Side-chain preferences of a minibinder against a NifU domain

A protein surface that mixes aliphatic side chains with charged and polar ones poses a chemical problem: any partner must displace water from both kinds of group and compensate for the interactions lost. The site considered here, formed by helices and adjoining loops, belongs to a Deinococcus NIF system FeS cluster assembly NifU N-terminal domain-containing protein.

Target sequence: MLPETLARELIAAHSRRPHHFGALDGAPSLPLDNPGCGDRVTVWVKLDGETLHLSFEGQGCAISQASASMMADALDGKTRAEAQALSAAFHAMISGETPPGSELGELQALAGVSRLHARRKCALLAWRALDALLLDTTPG

Starting minibinder, 67 residues: SRREARRAFDELRRIAREMERRYGAWVREPDGVLIVKYNRVNTLFHLEGDVLYVLVRGVLIEFRYPN

This is the structural model for those sequences.
Amino acid sequence: MLPETLARELIAAHSRRPHHFGALDGAPSLPLDNPGCGDRVTVWVKLDGETLHLSFEGQGCAISQASASMMADALDGKTRAEAQALSAAFHAMISGETPPGSELGELQALAGVSRLHARRKCALLAWRALDALLLDTTPG
Amino acid sequence: SRREARRAFDELRRIAREMERRYGAWVREPDGVLIVKYNRVNTLFHLEGDVLYVLVRGVLIEFRYPN
Repeated sequence: MLPETLARELIAAHSRRPHHFGALDGAPSLPLDNPGCGDRVTVWVKLDGETLHLSFEGQGCAISQASASMMADALDGKTRAEAQALSAAFHAMISGETPPGSELGELQALAGVSRLHARRKCALLAWRALDALLLDTTPG
Repeated sequence: SRREARRAFDELRRIAREMERRYGAWVREPDGVLIVKYNRVNTLFHLEGDVLYVLVRGVLIEFRYPN
């Protein structure tokens, strides 16, 4: 588990200067929000051969925006199967089912959110959009 | 010792500022955490007592300075 100060500053860094921010022209997208907290995220997923390219736009609390930024960072260039596996691991960490694993990389900064039940939906918002896009995106 | 750990951290800060000047690295130190961004990689350094923490690409490395 990361030291608390390091985790907080990594979340702040991603929230203030998100990676992969902006629309992907022509790519499928899904906007989602959390009705009770005002977070909004649109995720774009473009499949180029067997690998994914991700971006997002949005606004909201630091947790939701940092989670989206870290997600795009971690999954850009990955396969659909790798993305689905990492999404499952992230969901399990946020739900408190599993401790953070090294495969989550920077996403380990969000491990403490499992103890903040009201914030779990913030951390998962972009990943719910990703999961839906990966299920709805049928290779041609 | 805490003194050795602090000297190591200070040297890292000095190197980070040199990277900022010479190579255009983005360097900030919010709440005592030294953050260096270069070539789209965040490296974070944090000193806590006699331990220097380094986080890079999601890998945490601990350097302990006993005594």

All structures and binding effects are computational predictions, with no experimental measurement behind them. Each candidate is compared with the best design so far, called the reference, and every replacement is made in the binder.

The first candidate changes Asp31 to Gly in a loop. The starting design cannot be placed reliably on the target, so the aspartate has no assignable partners. Computed binding is essentially unchanged, the placement remains uncertain, and the starting design stays the reference.

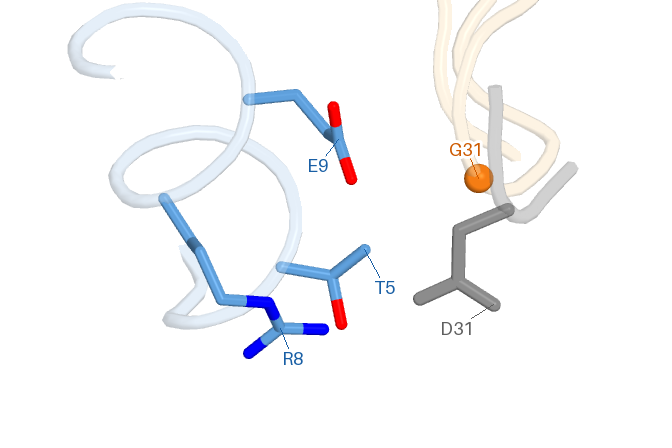
Asp31 to Gly near target Thr5, Arg8 and Glu9, with the old side chain in gray, the new residue in orange and target residues in blue. Each close-up shows one of several predicted models, with close polar atoms joined by dashes; some don't hold up in repeat predictions, and the text doesn't count them.

Arg28 to Glu reverses a charge on the first strand, again without known prior contacts. This candidate ranks far better and becomes the reference. The binder now has a defined placement, in which Glu28 forms salt bridges with target Arg16 and Arg17. The original arginine was probably repelled by this basic pair.

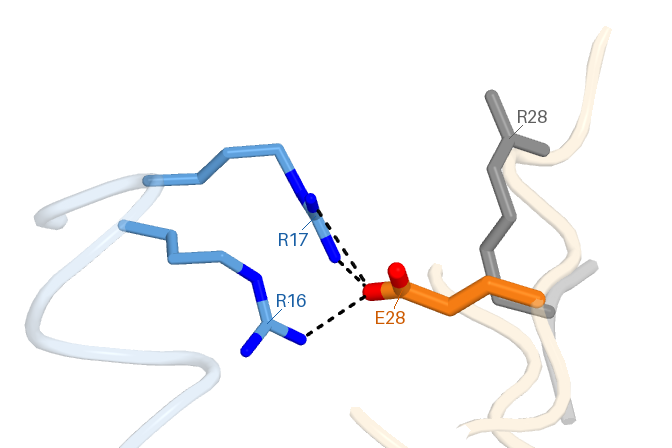
Arg28 to Glu, with target Arg16 and Arg17.

Pro30 to Leu and Leu44 to Phe are made together. The loop proline rests against target Glu9, and the third-strand leucine against target Leu6, Glu9 and Leu10. Predicted affinity decreases sharply, and the pair is dropped. No reliable placement survives; a loosened loop or an oversized ring could be responsible, but the two cannot be separated.

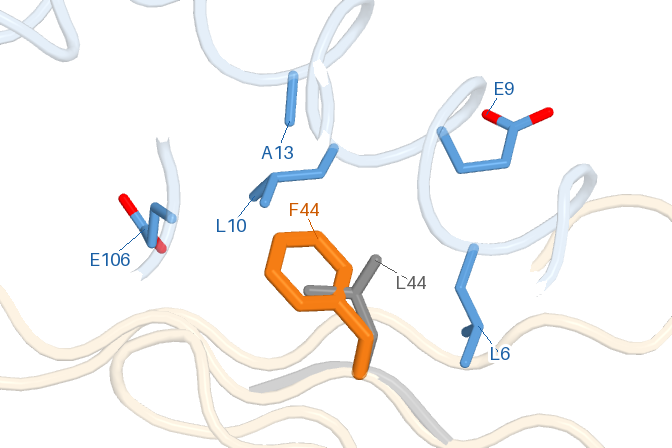
Leu44 to Phe, superimposed on the earlier design's pose, with target Leu6, Glu9, Leu10, Ala13 and Glu106.

Another pairing combines Asp31 to Gln with His46 to Leu. Asp31 forms a salt bridge with target Arg8 but lies near the like-charged Glu9, while His46, on the third strand, contacts target Thr5 and Leu6. The calculation favors the pair, and both enter the reference. Gln31 lies against target Glu9, Leu46 keeps the histidine's partners, and binder Lys37 gains packing and a hydrogen bond with target His19. Relief of repulsion and a better nonpolar match are both plausible, though neither is isolated.

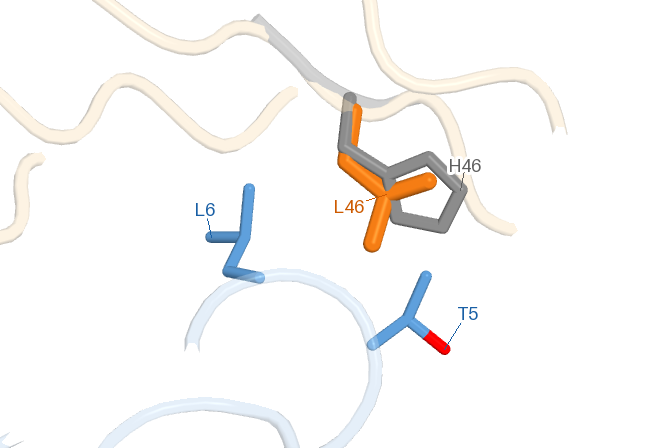
His46 to Leu, with target Thr5 and Leu6.

Leu55 to Asp alters a fourth-strand residue that sits against target Leu2 and Leu6. Computed binding goes down steeply, so Leu55 stays. The complex can no longer be modelled with confidence, probably because a carboxylate is costly to bury among leucines.

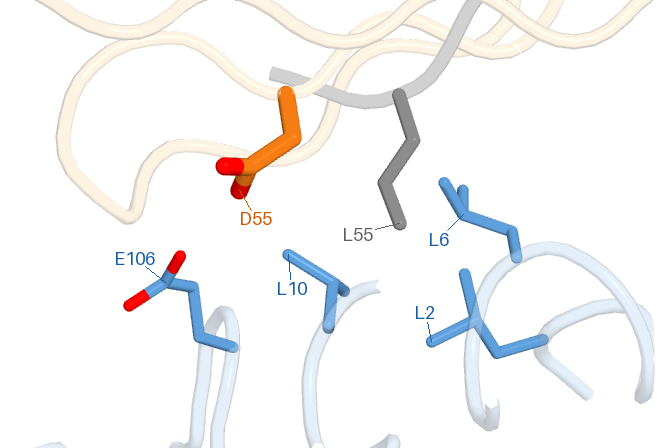
Leu55 to Asp, with target Leu2, Leu6, Leu10 and Glu106.

On the fifth strand, Leu60 to Ala shortens a side chain in contact with target Pro3. It is strongly disfavored by the calculation and is not kept. Alanine only grazes target Leu2, and hydrogen bonds disappear between binder Lys37 and target His19 and between the binder's Gly58 backbone and target Gln108. The leucine may therefore help seat the wider sheet.

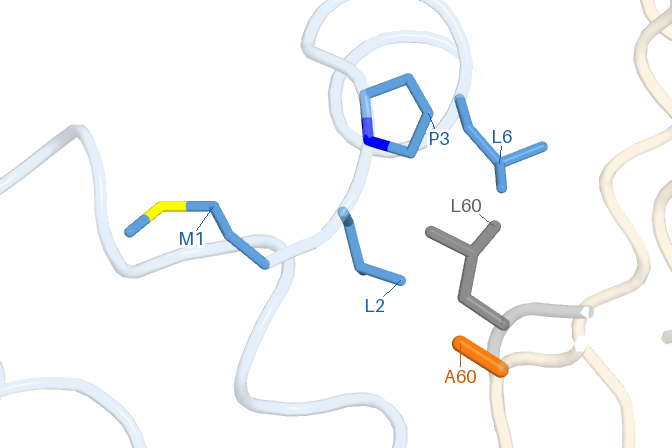
Leu60 to Ala, with target Met1, Leu2, Pro3 and Leu6.

Lys37 to Glu reverses a second-strand charge, where the lysine touches and hydrogen-bonds to target His19. Predicted affinity increases greatly, making this the new reference. Glu37 retains the hydrogen bond and adds a salt bridge to target Arg17. Binder Arg40 now leans on target His19, and binder Asn42 trades contact with target Leu10 for a hydrogen bond to that histidine. An acid appears to complement this basic loop better than lysine does.

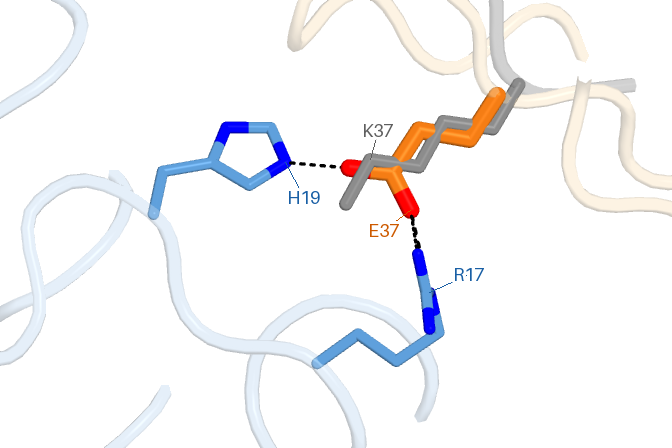
Lys37 to Glu, with target Arg17 and His19.

Asn67 to Gln lengthens the binder's terminal residue, which has no persistent target contact. The ranking hardly moves, and the reference stands. Glutamine likewise finds no lasting partner.

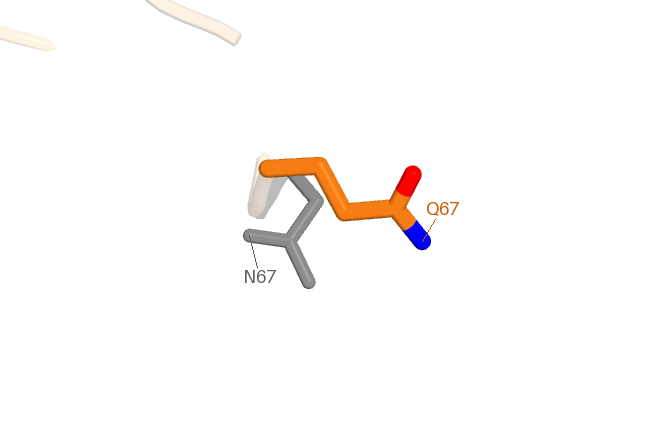
Asn67 to Gln, with no target residue close enough to draw.

Arg40 to Leu changes a loop residue that lies against target His19 and hydrogen-bonds to it through the backbone. Computed binding holds about level, and Arg40 is retained. Leucine keeps the packing without the hydrogen bond, suggesting that neither that bond nor the charge is essential.

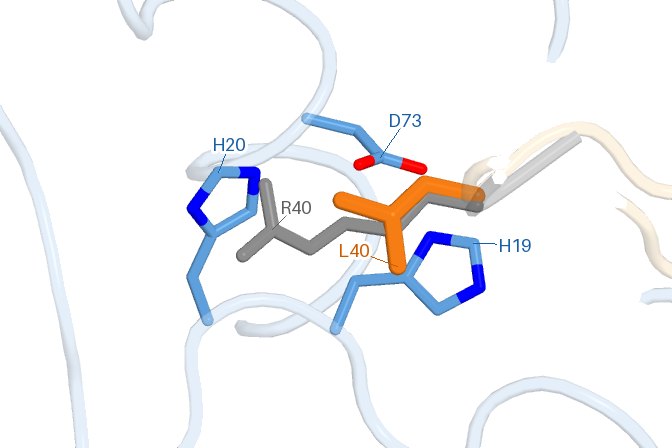
Arg40 to Leu, with target His19, His20 and Asp73.

Leu60 to Tyr puts an aromatic ring at the contact with target Pro3. This is expected to hurt binding and is set aside. Tyrosine reaches target Met1, Leu2, Pro3 and Leu6, but binder Gly58 loses its bond to target Gln108, and binder Asn42 shifts from target His19 back to Leu10. The broader local contact may come at the price of displacing the sheet.

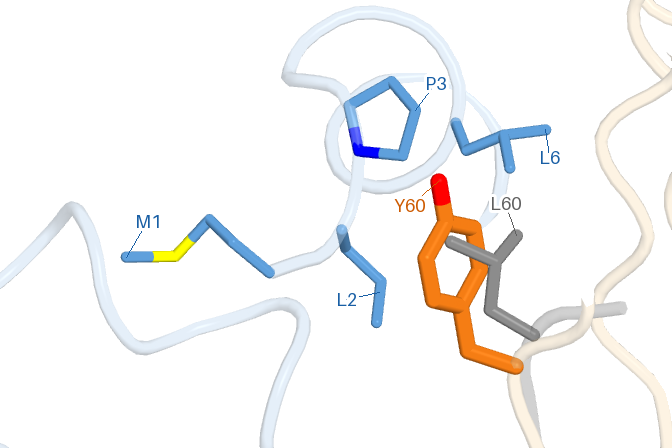
Leu60 to Tyr, with target Met1, Leu2, Pro3 and Leu6.

Arg40 to His is combined with Val41 to Tyr. The arginine engages target His19, which the third-strand valine only brushes. The candidate ranks worse, and neither replacement is kept. His40 preserves just the backbone hydrogen bond, and Tyr41 has no stable partner. Binder Leu60 gains target Leu2, but binder Asn42, Leu44 and Leu55 lose interactions with target His19, Glu9 and Leu6, respectively. The interface seems to shift, although neither replacement alone can be blamed.

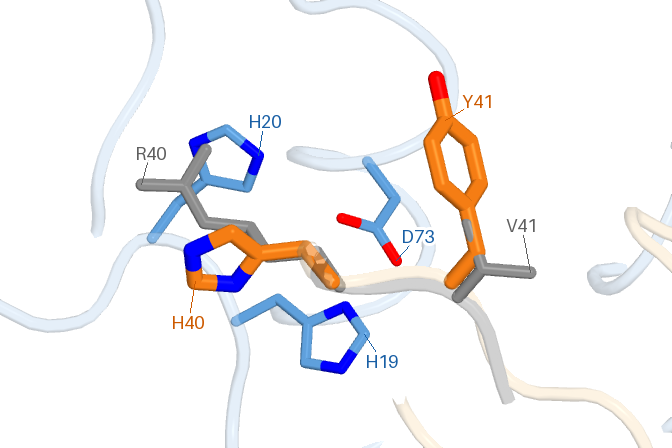
Arg40 to His and Val41 to Tyr, with target His19, His20 and Asp73.

Arg40 to Gly removes the side chain that rests on target His19. Predicted affinity is much the same, leaving the reference in place. Glycine makes only glancing contact with target His19 and Asp73, so the arginine probably contributes little.

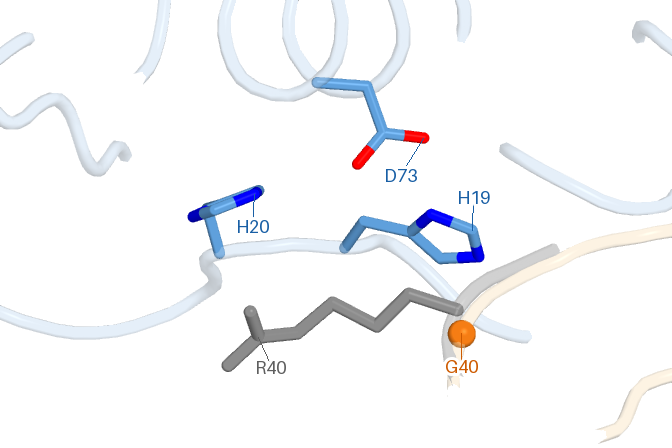
Arg40 to Gly, with target His19, His20 and Asp73.

Arg57 to Ser shortens a loop residue at the fringe of target Gly105 and Glu106. The calculation shows no clear preference, and Arg57 remains. Serine's contacts are equally faint, consistent with the arginine making no useful salt bridge there.

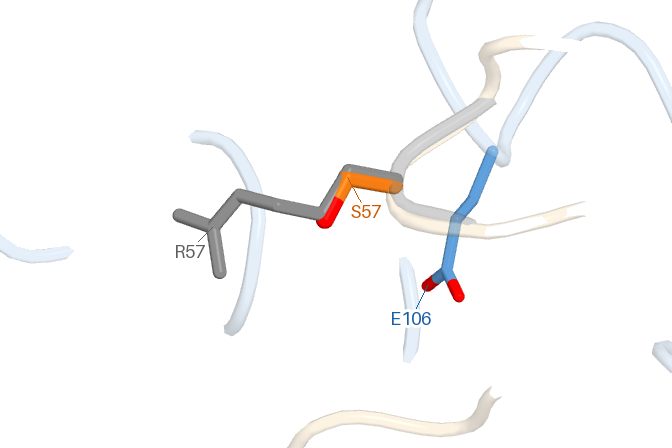
Arg57 to Ser, with target Glu106.

Gln31 to Tyr enlarges a loop residue lying against target Glu9. It ranks about level with the reference and is not adopted. Tyrosine scarcely reaches that glutamate, which suggests that close packing from this position is dispensable.

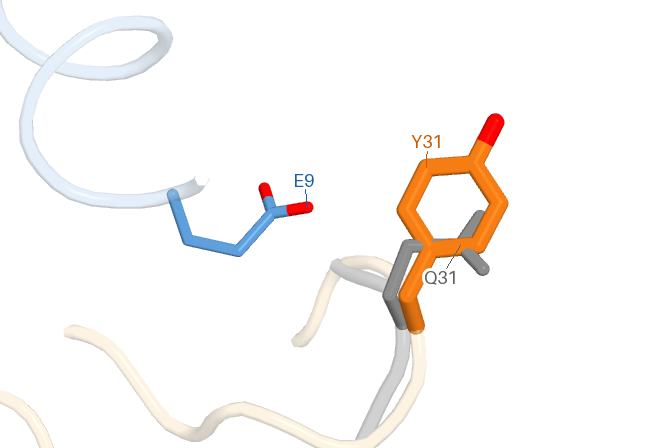
Gln31 to Tyr, with target Glu9.

Ile35 to Val accompanies Leu46 to Tyr. The second-strand isoleucine skims target Glu9, Ala13 and Arg16, while Leu46 covers target Thr5 and Leu6. Little changes in computed binding, and the reference is kept. Val35 lightly meets target Ala13 and Tyr46 retains the leucine's partners, so there appears to be room for a ring at position 46.

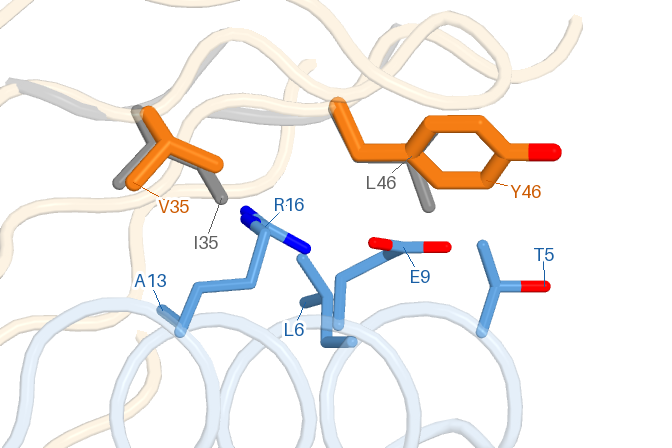
Leu46 to Tyr and Ile35 to Val, with target Thr5, Leu6, Glu9, Ala13 and Arg16.

Glu37 to Gln and Leu55 to Phe alter, respectively, the partner of target Arg17 and His19 and that of target Leu2 and Leu6. Together they rank far worse and are discarded. Gln37 hydrogen-bonds to both partners but forms no salt bridge, while Phe55 additionally reaches target Leu10 and Glu106. Binder Val33 and Leu60 gain contacts, whereas binder Arg40 and Asn42 lose interactions with target His19, and binder Leu44 leaves target Glu9. Lost charge, added bulk or both could explain the result.

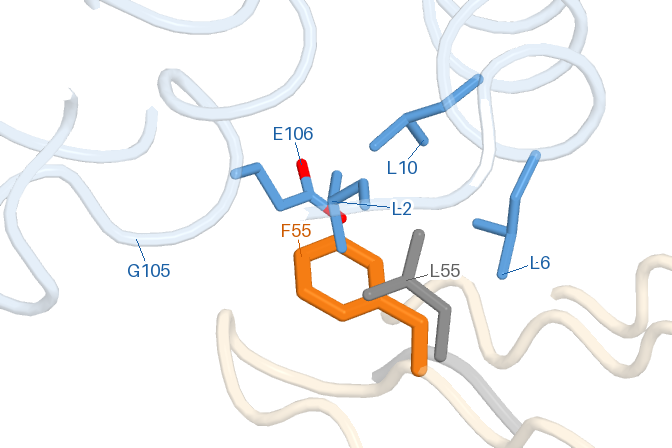
Leu55 to Phe, with target Leu2, Leu6, Leu10, Gly105 and Glu106.

Val33 to His changes another loop residue touching target Glu9. A large decrease in predicted affinity follows, and valine stays. Histidine contacts target Thr5 and Glu9, while binder Gln31 loses its contact with that glutamate. Crowding by a polar ring is possible, but the contacts do not explain the size of the effect.

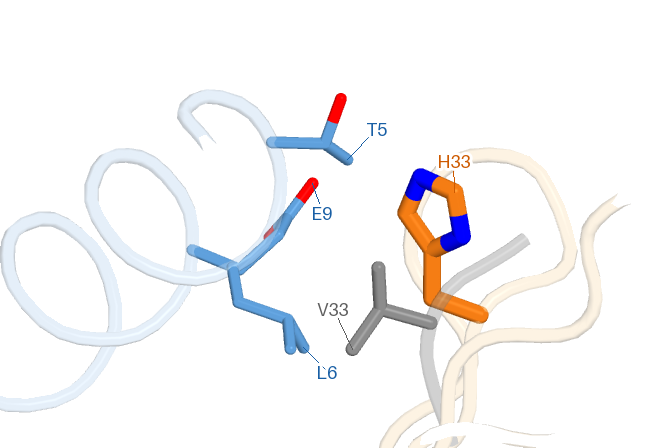
Val33 to His, with target Thr5, Leu6 and Glu9.

Leu44 to Met places an unbranched chain where leucine meets target Leu6, Glu9 and Leu10. This is expected neither to help nor to hurt appreciably, so Leu44 remains. Methionine reaches the same residues, presumably by flexing into the same space, although binder Asn42 loses its hydrogen bond to target His19.

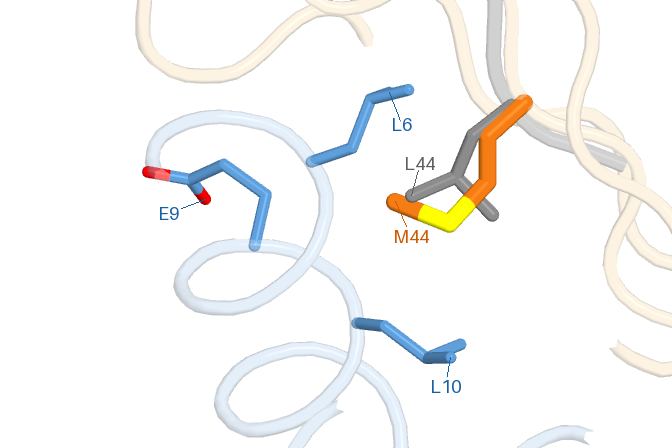
Leu44 to Met, with target Leu6, Glu9 and Leu10.

Arg40 to Glu reverses the charge of the loop residue beside target His19. Computed binding stays roughly constant, and the reference is unchanged. Glu40 keeps both the packing and the backbone hydrogen bond while approaching the like-charged target Asp73, again suggesting that charge matters little here.

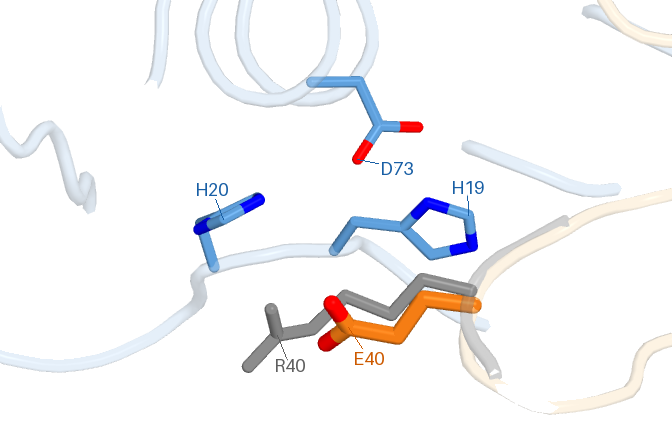
Arg40 to Glu, with target His19, His20 and Asp73.

The best design of the series carries Arg28 to Glu, Asp31 to Gln, Lys37 to Glu and His46 to Leu. It ranks far better than the start, and its interface is predicted with confidence.

Final sequence: SRREARRAFDELRRIAREMERRYGAWVEEPQGVLIVEYNRVNTLFLLEGDVLYVLVRGVLIEFRYPN

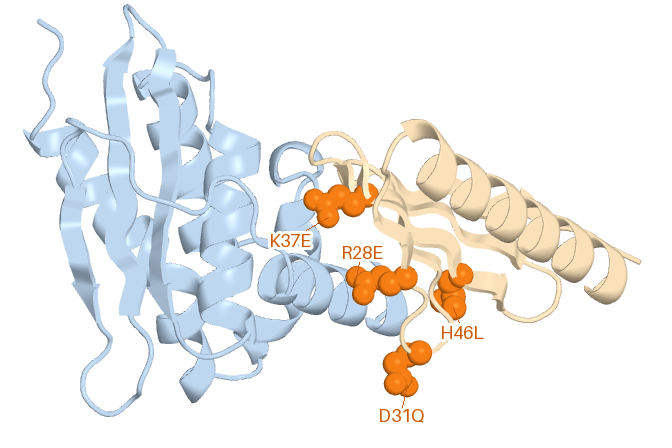
The final complex, with the target in pale blue, the binder in pale orange and side chains that differ from the start as orange spheres.

The predictions favor a binder that presents acids to the target's basic patch. In the final model, binder Glu28 pairs with target Arg16, and binder Glu37 with target Arg17 and His19; a basic residue at either position ranks far worse. Against the target's N-terminal segment and helix, from Leu2 to Leu10, they favor medium-sized nonpolar side chains: leucine or methionine at binder position 44, and leucine at 55 and 60. Beside target Thr5, Leu6 and Glu9, the preferred binder keeps Pro30 and a compact Val33, with a neutral residue at 31 and leucine at 46, the latter two supported as a pair.

The calculation argues against an acid at 55, histidine at 33, and either alanine or tyrosine at 60. Aromatic rings at 41, 44 and 55 also warrant caution, although each is tested only alongside another replacement. Binder positions 40, 57 and 67 tolerate the single replacements examined. Across the site, predicted affinity appears to depend more on matching charge and side-chain size than on touching additional target residues.